# Minibinder mutations against urea amidolyase related protein

The target was urea amidolyase related protein.

Target sequence: MSKLKVIQPGMLSLIQDVGRFGVAQLGLSQGGPIDLHAYCWANHLLANSMHCPVLEITLGQASFTAQEDTMVALTGANMMATLDGVAHKNWCSFQIKKGQTLKLGFAQTGLRAYLAIAGGFAAQKIFGSSATVMRNKLGGLAKDDDSLARGNKIAAGQLLTAASINQHRTVCRSVPKHFIPDYADTIEIGVLPSYQVERFPQLQRDRFFQSSFAVSPQSDRMGVRLTGAAIKCDTAGIISEGIALGAIQIPPDGQPIILLNDRQTLGGYPKIGCVSRLDLPKIAQARAGSVIRFYDADIEEKSSQWCEFLGFFNM

Starting binder: SEKDRYEDREIKRRIRNIFKLEESNGATKKEMLLHSEILFDANKEDFSEFSRKEKEYKNLFLRELRKR

In silico complex, binder last:
Amino acid sequence: MSKLKVIQPGMLSLIQDVGRFGVAQLGLSQGGPIDLHAYCWANHLLANSMHCPVLEITLGQASFTAQEDTMVALTGANMMATLDGVAHKNWCSFQIKKGQTLKLGFAQTGLRAYLAIAGGFAAQKIFGSSATVMRNKLGGLAKDDDSLARGNKIAAGQLLTAASINQHRTVCRSVPKHFIPDYADTIEIGVLPSYQVERFPQLQRDRFFQSSFAVSPQSDRMGVRLTGAAIKCDTAGIISEGIALGAIQIPPDGQPIILLNDRQTLGGYPKIGCVSRLDLPKIAQARAGSVIRFYDADIEEKSSQWCEFLGFFNM
Amino acid sequence: SEKDRYEDREIKRRIRNIFKLEESNGATKKEMLLHSEILFDANKEDFSEFSRKEKEYKNLFLRELRKR
């Protein structure tokens, strides 16, 4: 049953669930939300399963008209949401009544917003997930006369349906303030060691942790490209191994790349470390020009925080 | 050649992993056939390097699918 009609699709709006795991050996990227924290809260606010597909809306300029009364949640970047022209707060669930239009402008802070509906968006599962991976031509919504979802972004005029009837969520909820991130222009990122770290001389590792890096406008769902002090690796050549989410690659020009959900899954440049899982949401919300500083993270502390996150969201 | 033997092992490994994944997800035989279009397209660059093996990969996949 249609819940929302897409009026403006936004700059880049993608159906995402948690992603496809165990697919790297098939040549497929995992997909899923770049900001797992905002994604999980969007579903949590509606009592949805953490597997329910949501819309990941990058940069904004999206609008949706309710086809019937619809409970939604909006988290992530502040896109100056309005409901029929009246300003509406972020990080909460609320009802859109039939005929009302939710409009997102350009992101004021952050980069990606997450829009969930009660029961989750209906989207075809392919290889166990509905996640849209445009580079694999996989996931999202199928076009009208196509039996497969082929990695299409959301388009104007599309009707978005609920996967299931959410049986009892008419109560509006807000995320407690202390869980709402401050999407700062200077971002501290915890780095866990990779086993390849010994390929970098100590002087280069010191430079990495002592430098500030700027987020490049050339960033996307495959990776965040950074500019700053060039970092050098002792060994040339490609390392033919699996690439972890959040791996920090150092290409020949020395400009780090943080690999994200749509990254290629094998090979690549030497890795100086890996972004800790709960710092990836900070990367997901970093705009071009944001300043990144890395620190050597305590693995026990980051692991404990990750376990608490998983426990809280029942993941 | 060693490259040829490596490519053969990779092709077989991919096919086994595809069926393991699809079966664990409860995909039907019809769904697996449809999904294969995405796999073949997504791996197209790999197949350009495996060009003499692309037909073999598709044929082996279809043979394994028929067993289902």
């Amino acid at each position: 049953m249609s819940k929302l009609k897409v009026i403006q699709p936004g700059m880049l709006s993608l159906i995402q669930d948690v992603g496809r795991f165990g697919v790297a050996q098939l040549g497929l990227s995992q997909g899923g939300p770049i900001d797992l924290h905002a994604y999980c809260w969007a579903n949590h606010l509606l009592a949805n399963s953490m597997h329910c597909p949501v819309l990941e809306i990058t940069l904004g300029q999206a609008s949706f008209t309710a086809q019937e009364d619809t409970m939604v949640a909006l988290t992530g970047a502040n896109m100056m949401a309005t409901l029929d022209g009246v300003a509406h707060k972020n990080w909460c669930s609320f009802q859109i009544k039939k005929g009302q239009t939710l409009k997102l402008g350009f992101a004021q802070t952050g980069l990606r917003a997450y829009l969930a509906i009660a029961g989750g968006f209906a989207a075809q599962k392919i290889f166990g997930s509905s996640a849209t991976v445009m580079r694999n031509k996989l996931g999202g919504l199928a076009k009208d006369d196509d039996s497969l979802a082929r990695g299409n972004k959301i388009a104007a005029g599309q009707l978005l349906t609920a996967a299931s009837i959410n049986q009892h969520r008419t109560v509006c909820r807000s995320v407690p303030k202390h869980f709402i991130p401050d999407y700062a222009d200077t971002i501290e990122i915890g780095v866990l060691p990779s086993y390849q770290v010994e390929r970098f001389p100590q002087l280069q590792r010191d430079r990495f942790f002592q430098s500030s890096f700027a987020v490049s406008p050339q960033s996307d769902r495959m990776g965040v490209r950074l500019t700053g002090a060039a970092i050098k690796c002792d060994t040339a050549g490609i390392i033919s191994e699996g690439i972890a989410l959040g791996a920090i690659q150092i290409p020949p020009d020395g400009q780090p790349i943080i690999l994200l959900n749509d990254r290629q899954t094998l090979g690549g440049y030497p890795k100086i470390g890996c972004v800790s899982r709960l710092d990836l949401p900070k990367i997901a919300q970093a705009r071009a020009g944001s300043v990144i500083r890395f620190y050597d993270a305590d693995i026990e502390e980051k692991s404990s925080q990750w376990c608490e996150f998983l426990g809280f969201f029942n993941m | 050649s060693e490259k040829d033997r490596y490519e053969d092992r990779e092709i077989k490994r991919r096919i086994r992993n595809i069926f393991k994944l699809e079966e664990s997800n409860g995909a039907t035989k019809k769904e697996m056939l449809l999904h294969s279009e995405i796999l073949f397209d997504a791996n197209k660059e790999d197949f350009s390097e495996f060009s003499r093996k692309e037909k073999e990969y598709k044929n082996l996949f279809l043979r394994e699918l028929r067993k289902r």

All structures and changes in binding described here were computed, not measured.

## R14L/L34Y/A42M

On binder helix 1, Arg14 grazed target Gln25 and Leu26. On helix 2, Leu34 rested against target Leu148, and Ala42 brushed target Leu28 and Asn136. Predicted affinity fell sharply with R14L/L34Y/A42M, so the starting design was kept. No reliable binding pose emerged. The larger tyrosine and methionine may have crowded the interface, but the effects of the mutations could not be separated.

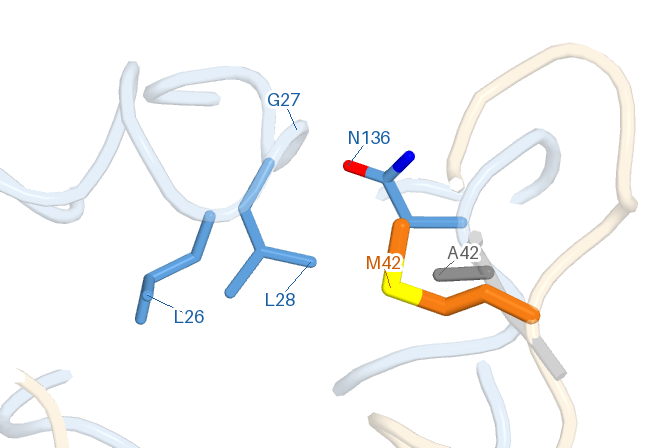
A42M near target Leu26, Gly27, Leu28 and Asn136, with the old side chain gray, the new one orange and target residues blue. The close-ups each come from a single predicted structure, whose polar contacts are dashed; the description keeps to bonds found in a majority of the models.

## I38F/L39H

This trial altered Ile38, which sat among target Ile126, Leu138 and Leu148, and Leu39, which met target Leu28 and Phe127. The variant was predicted to bind far worse, and its placement was uncertain. Phenylalanine may have been too bulky for this hydrophobic patch, or histidine too polar.

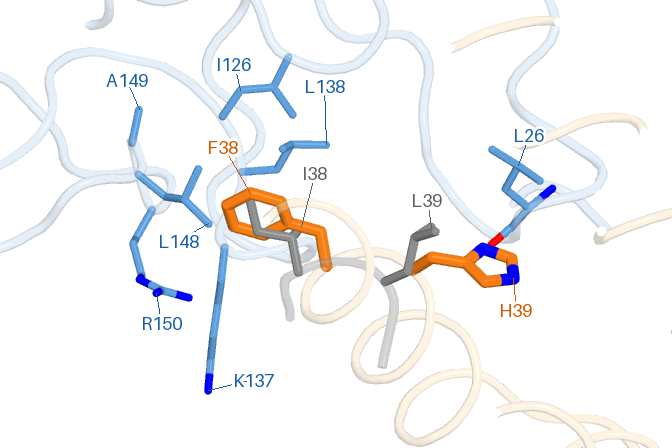
I38F/L39H with target residues including Leu26, Ile126, Leu138 and Leu148.

## H35D/I38A

Binder His35 lay against target Ile126 and Phe127, beside the hydrophobic contacts of Ile38. With H35D/I38A, the modelled interaction became much weaker. There was no dependable pose to inspect, but putting a charge beside nonpolar side chains and trimming isoleucine to alanine could each have spoiled the packing.

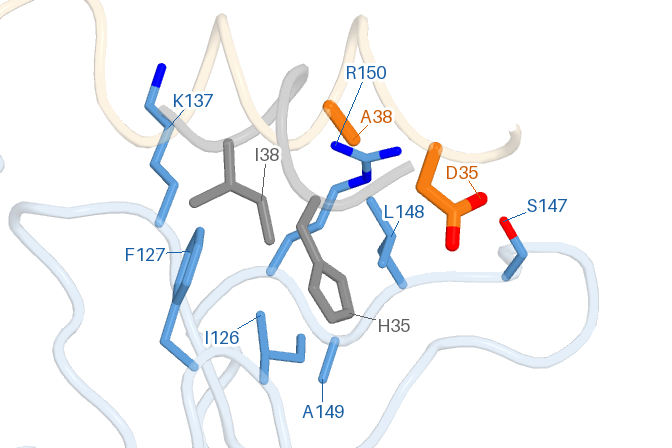
H35D/I38A laid onto the earlier design's pose, near target Ile126, Phe127 and Leu148.

## R13L/E22L

Leucine replaced both Arg13, which only skimmed target Gln25, and Glu22, which leaned on target Phe127. The pair was expected to hurt binding badly, and the complex could not be modelled with confidence. Leucine would ordinarily suit an aromatic neighbour, so the original contacts offered no clear explanation.

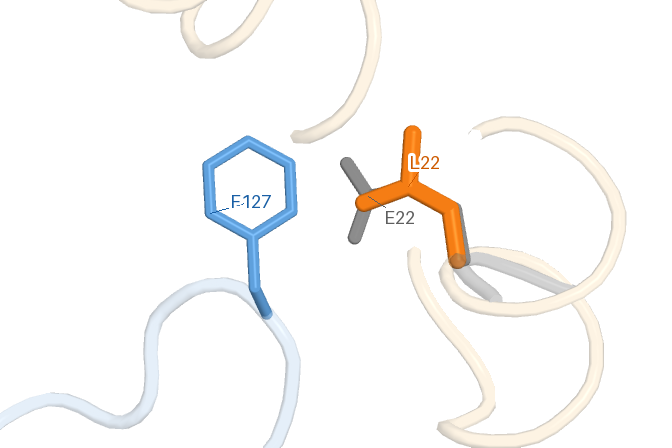
E22L superimposed on the earlier design's pose, beside target Phe127.

## L21R/N25G

Binder Leu21 touched target Phe127, and Asn25 touched target Gly128. Predicted affinity fell with L21R/N25G, though less steeply than in the preceding trials. The pose was again uncertain. Arginine may have covered the aromatic ring less well, while glycine removed a side chain and could have loosened helix 1.

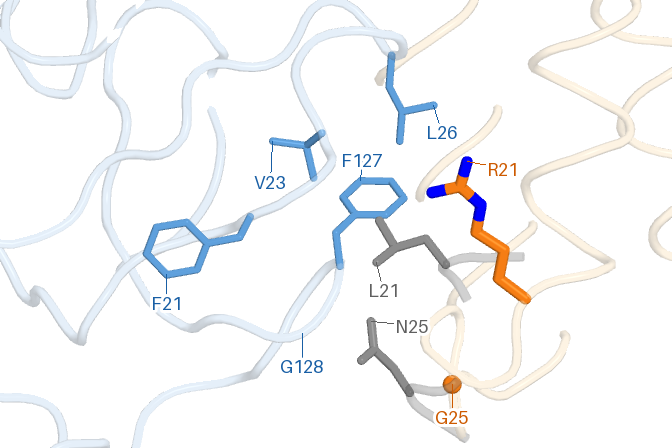
L21R/N25G laid onto the earlier design's pose, near target Phe21, Phe127 and Gly128.

## L34I/A42S

These mutations reshaped Leu34, next to target Leu148, and added a hydroxyl to Ala42, at the edge of target Leu28 and Asn136. The modelled interaction weakened greatly, leaving no trustworthy pose. Isoleucine branches closer to the backbone and serine favors helices less than alanine, but neither fact clearly accounted for so large a loss.

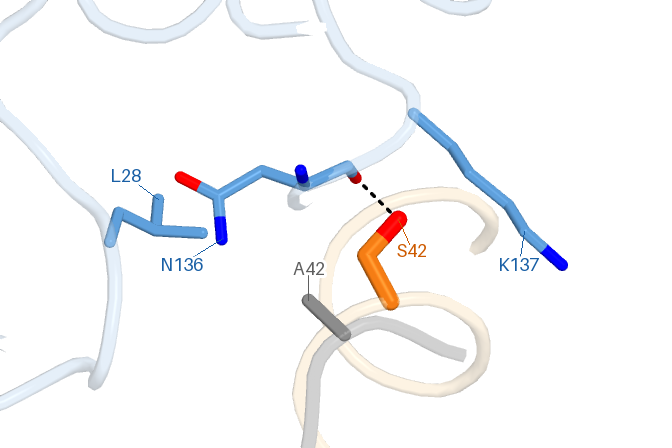
A42S beside target Leu28, Asn136 and Lys137.

## E22Q/L39N

Binder Glu22 and Leu39 both contacted target Phe127, with Leu39 also reaching target Leu28. E22Q/L39N was predicted to bind far worse than the starting design, still the best design so far. The variant could not be placed reliably. As with histidine earlier, a polar residue at position 39 may have suited these neighbours poorly, although neither substitution was tested alone.

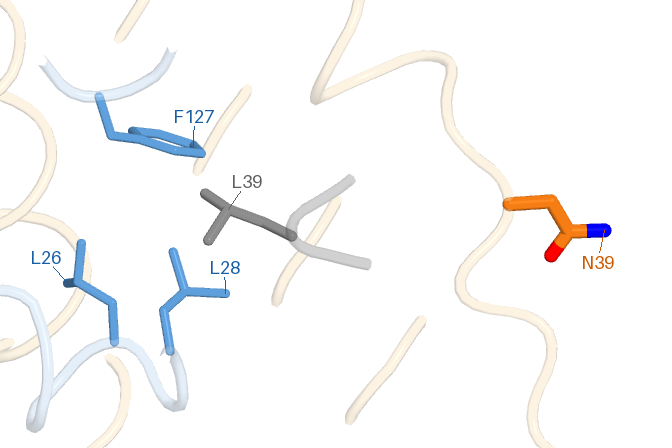
L39N superimposed on the earlier design's pose, with target Leu26, Leu28 and Phe127.

## N43A/E49L

Binder Asn43 formed a hydrogen bond to the backbone of target Leu26, while Glu49, on helix 3, had no lasting target contact. Predicted affinity rose with N43A/E49L, making this the best design so far. Neither new residue touched the target consistently, so the contacts did not explain the gain. Alanine and leucine both favor helices, and a steadier fold may have outweighed the lost hydrogen bond.

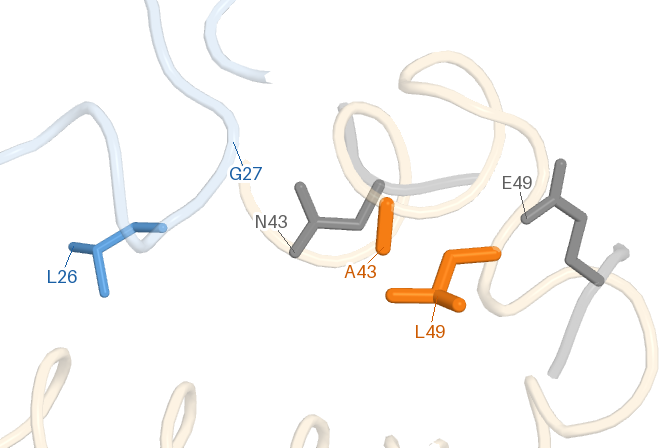
N43A/E49L with target Leu26 and Gly27.

## L34F/H35D

This trial changed Leu34, which met target Leu148, and His35, which met target Ile126 and Phe127. The mutations were expected to hurt considerably and were dropped. No convincing pose was found. Both trials containing H35D had fared badly, consistent with a cost for charge at this spot, though the accompanying mutations could also have been responsible.

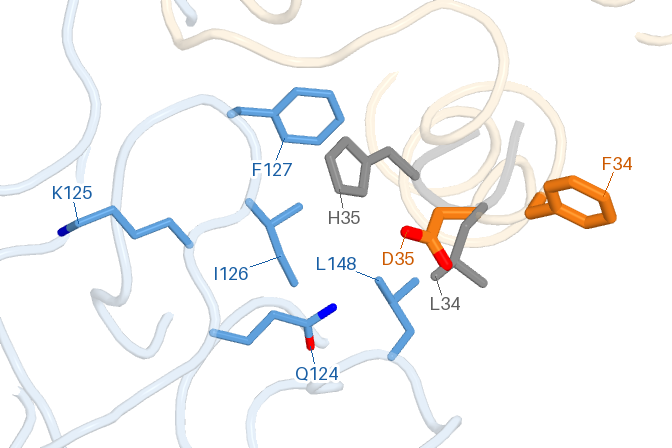
L34F/H35D laid onto the earlier design's pose, near target Ile126, Phe127 and Leu148.

## E10M/S48P

Neither Glu10 on binder helix 1 nor Ser48 on helix 3 made a persistent contact with the target. With E10M/S48P, the modelled interaction became much stronger, and both mutations were carried forward.

The new residues also lacked stable target contacts, but the interface shifted elsewhere. Binder Asn17 gained packing with target Gln25, Ile18 with target Phe127, and Ile38 with target Leu28, while Leu39 lost its contact with target Phe127. The benefit was therefore probably indirect. Proline can fit near the start of a helix and may have adjusted the bundle, but its contribution could not be separated from that of methionine.

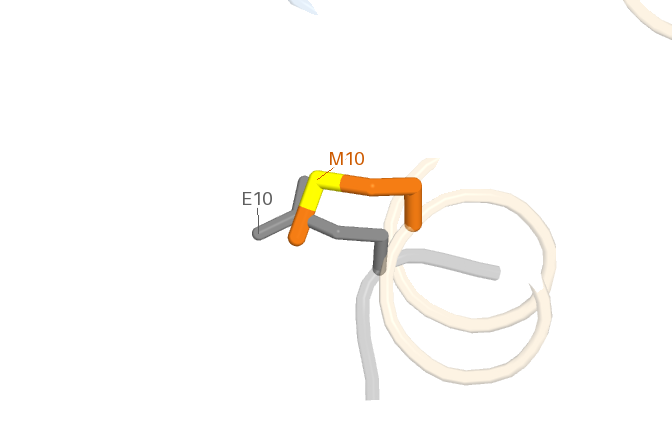
E10M, with no target residue close enough to be drawn.

## N17Y/I18V/N25L

Along binder helix 1, Asn17 contacted target Gln25, Ile18 lay against target Leu26 and Phe127, and Asn25 just reached target Phe127 and Gly128. N17Y/I18V/N25L was predicted to bind better and became the best design so far.

Tyr17 spread across target Gly22, Gln25 and Leu26 and hydrogen-bonded to the Gly22 backbone. Val18 kept the partners of isoleucine, and Leu25 settled against target Phe127 and Gly128, although binder Leu39 lost contact with target Leu26. Fuller coverage of the target's loops by the ring and the leucine plausibly explained the combined gain.

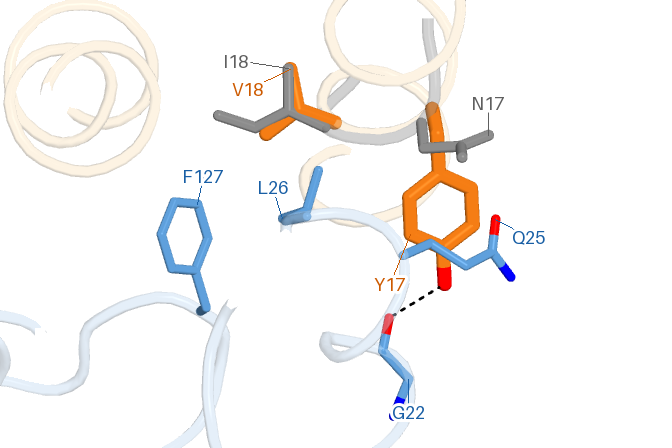
N17Y/I18V with target Gly22, Gln25, Leu26 and Phe127.

## E22Q/L25R/D41T

Binder Glu22 touched target Phe127, Leu25 covered target Phe127 and Gly128, and Asp41 formed a salt bridge with target Arg150. Mutating all three lowered predicted affinity, and the variant was set aside.

Gln22 still met the ring, and Arg25 hydrogen-bonded to the backbones of target Phe21 and Phe127, but Thr41 only brushed target Lys137. Binder Leu39 regained target Leu26, while binder Tyr17, Leu21 and Ile38 lost packing with target Gly22, Phe127 and Ile126, respectively. The new hydrogen bonds apparently did not make up for the lost salt bridge and packing.

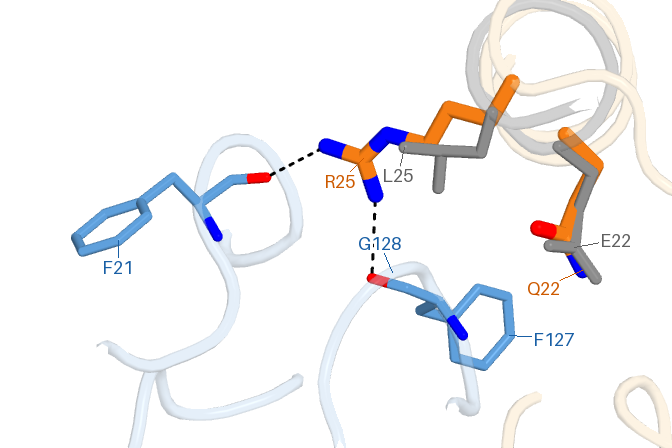
E22Q/L25R with target Phe21, Phe127 and Gly128.

## R14E/V18A/A42L

By now, binder Arg14 lay along target Leu26 and hydrogen-bonded to its backbone. Val18 contacted target Leu26 and Phe127, and Ala42 grazed target Leu26 and Leu28. Predicted affinity dropped steeply with R14E/V18A/A42L, and the pose became unreliable. A glutamate side chain could not donate arginine's hydrogen bond, and alanine offered less nonpolar surface than valine. Either may have mattered, as may the fit of Leu42.

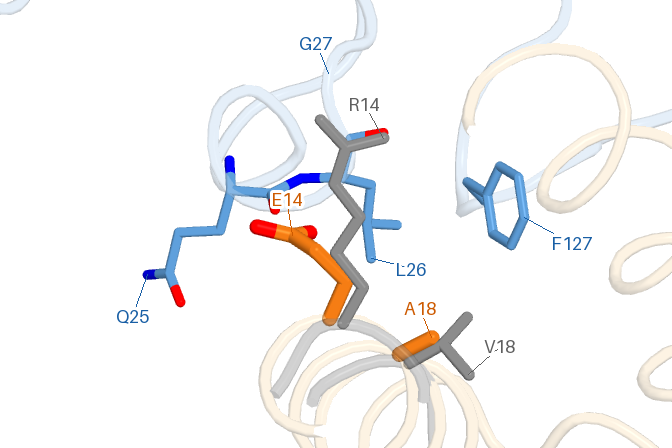
R14E/V18A superimposed on the earlier design's pose, near target Gln25, Leu26, Gly27 and Phe127.

## L21I/E22M/D41Y

These mutations replaced Leu21 and Glu22, both against target Phe127, and Asp41, the partner of target Arg150. The variant was predicted to bind far worse and had no well-defined pose. Tyrosine could not preserve the salt bridge, and the other two side chains may have fitted the aromatic ring differently.

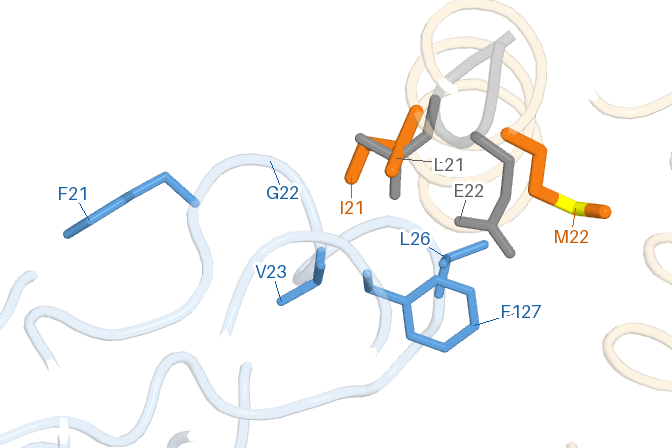
L21I/E22M laid onto the earlier design's pose, near target Phe21, Leu26 and Phe127.

## L34I/I38E

Binder Leu34 rested on target Ser147 and Leu148, while Ile38 nestled among target Leu28, Ile126, Phe127, Leu138, Leu148 and Arg150. L34I/I38E made the modelled interaction much weaker, with no dependable pose. Burying a carboxylate in this mostly hydrophobic patch was probably costly, although L34I had also appeared in an earlier large loss.

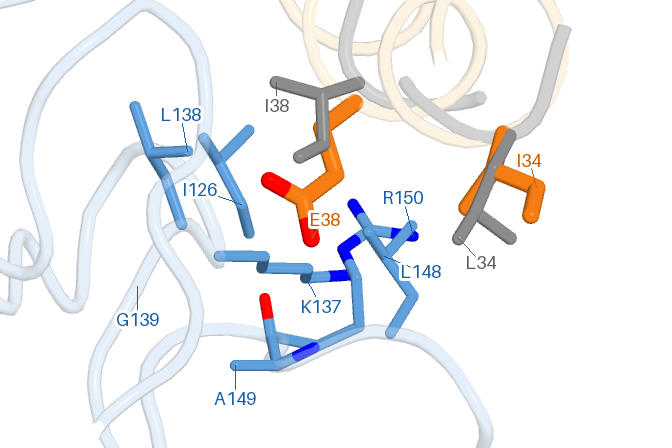
L34I/I38E superimposed on the earlier design's pose, near target Ile126, Leu138, Leu148 and Arg150.

## A42Q/E45D

Binder Ala42 made only glancing contact with target Leu26 and Leu28, as did Glu45 with target Arg135. A42Q/E45D left predicted affinity essentially unchanged and was not adopted. Gln42 reached target Gly27 and Leu28 and hydrogen-bonded to target Asn136, while Asp45 had no regular partner. Position 42 thus appeared to have room for a longer side chain, so size alone was unlikely to explain the earlier losses involving it.

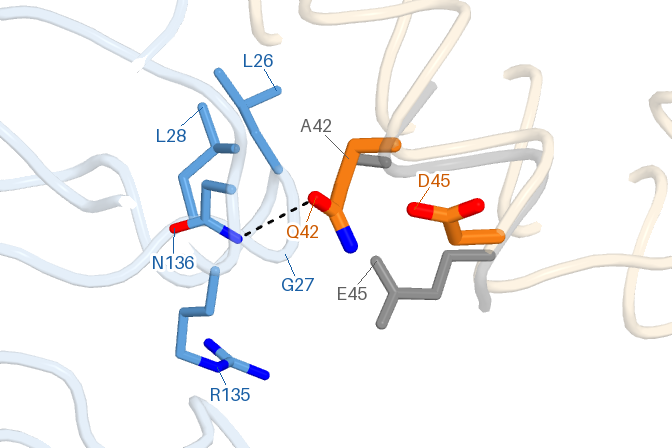
A42Q/E45D with target Leu26, Gly27, Leu28, Arg135 and Asn136.

## E22V/E37K

Binder Glu22 leaned on target Phe127, while Glu37 touched target Leu148 and formed a salt bridge with target Arg150. E22V/E37K was expected to hurt binding severely and was not kept.

Val22 maintained the ring contact, but Lys37 placed a positive charge against target Arg150. Binder Tyr17 and Leu21 lost packing with target Gly22 and Phe127, respectively, while Leu39 regained target Leu26. Turning attraction into repulsion was the likeliest cause, though valine may have contributed.

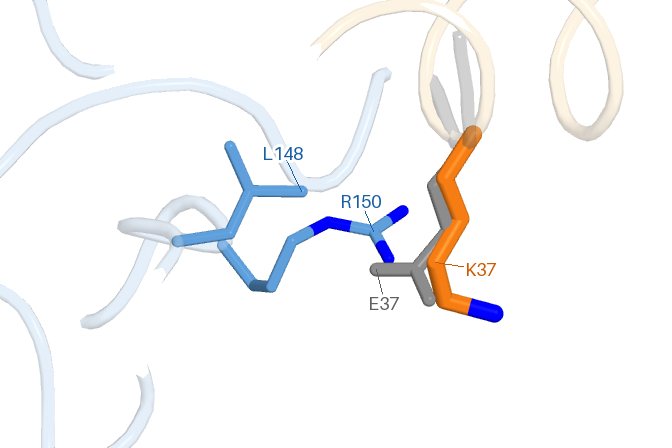
E37K beside target Leu148 and Arg150.

## E10M/N17Y/I18V/N25L/N43A/S48P/E49L

The best design overall combined N43A/E49L, E10M/S48P and N17Y/I18V/N25L. It was predicted to bind far better than the starting design, and its interface was modelled with confidence.

Final binder: SEKDRYEDRMIKRRIRYVFKLEESLGATKKEMLLHSEILFDAAKEDFPLFSRKEKEYKNLFLRELRKR

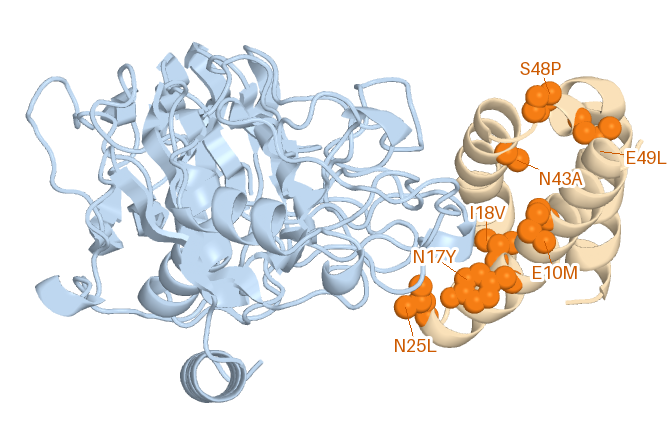
The whole final complex, with the target pale blue, the binder pale orange and side chains that differ from the start shown as orange spheres.

## What the predictions favored

On binder helix 1, the predictions favored nonpolar coverage of target Leu26 and Phe127. Val18 touched both, while Leu21 and Leu25 joined Glu22 around the phenylalanine. Arg14 and Tyr17 combined packing with hydrogen bonds to the target backbone, which suited long or aromatic donors at those positions.

On helix 2, they favored an aliphatic Ile38 in the patch around target Ile126, Leu138 and Leu148, flanked by Leu34 and the ring of His35. Acidic residues at binder positions 37 and 41 paired with target Arg150. Gains also came from paired mutations at positions 43 and 49, and 10 and 48, probably acting through the binder's fold.

Changes to avoid included a positive charge at position 37, loss of the acid at 41, aspartate at 35, polar residues at 39, and a tiny, aromatic or charged residue at 38. Every variant that replaced binder Arg14, Leu21, Glu22 or Leu34 was also predicted to bind worse. Because mutations were always tried in combination, these preferences for individual positions remained inferences.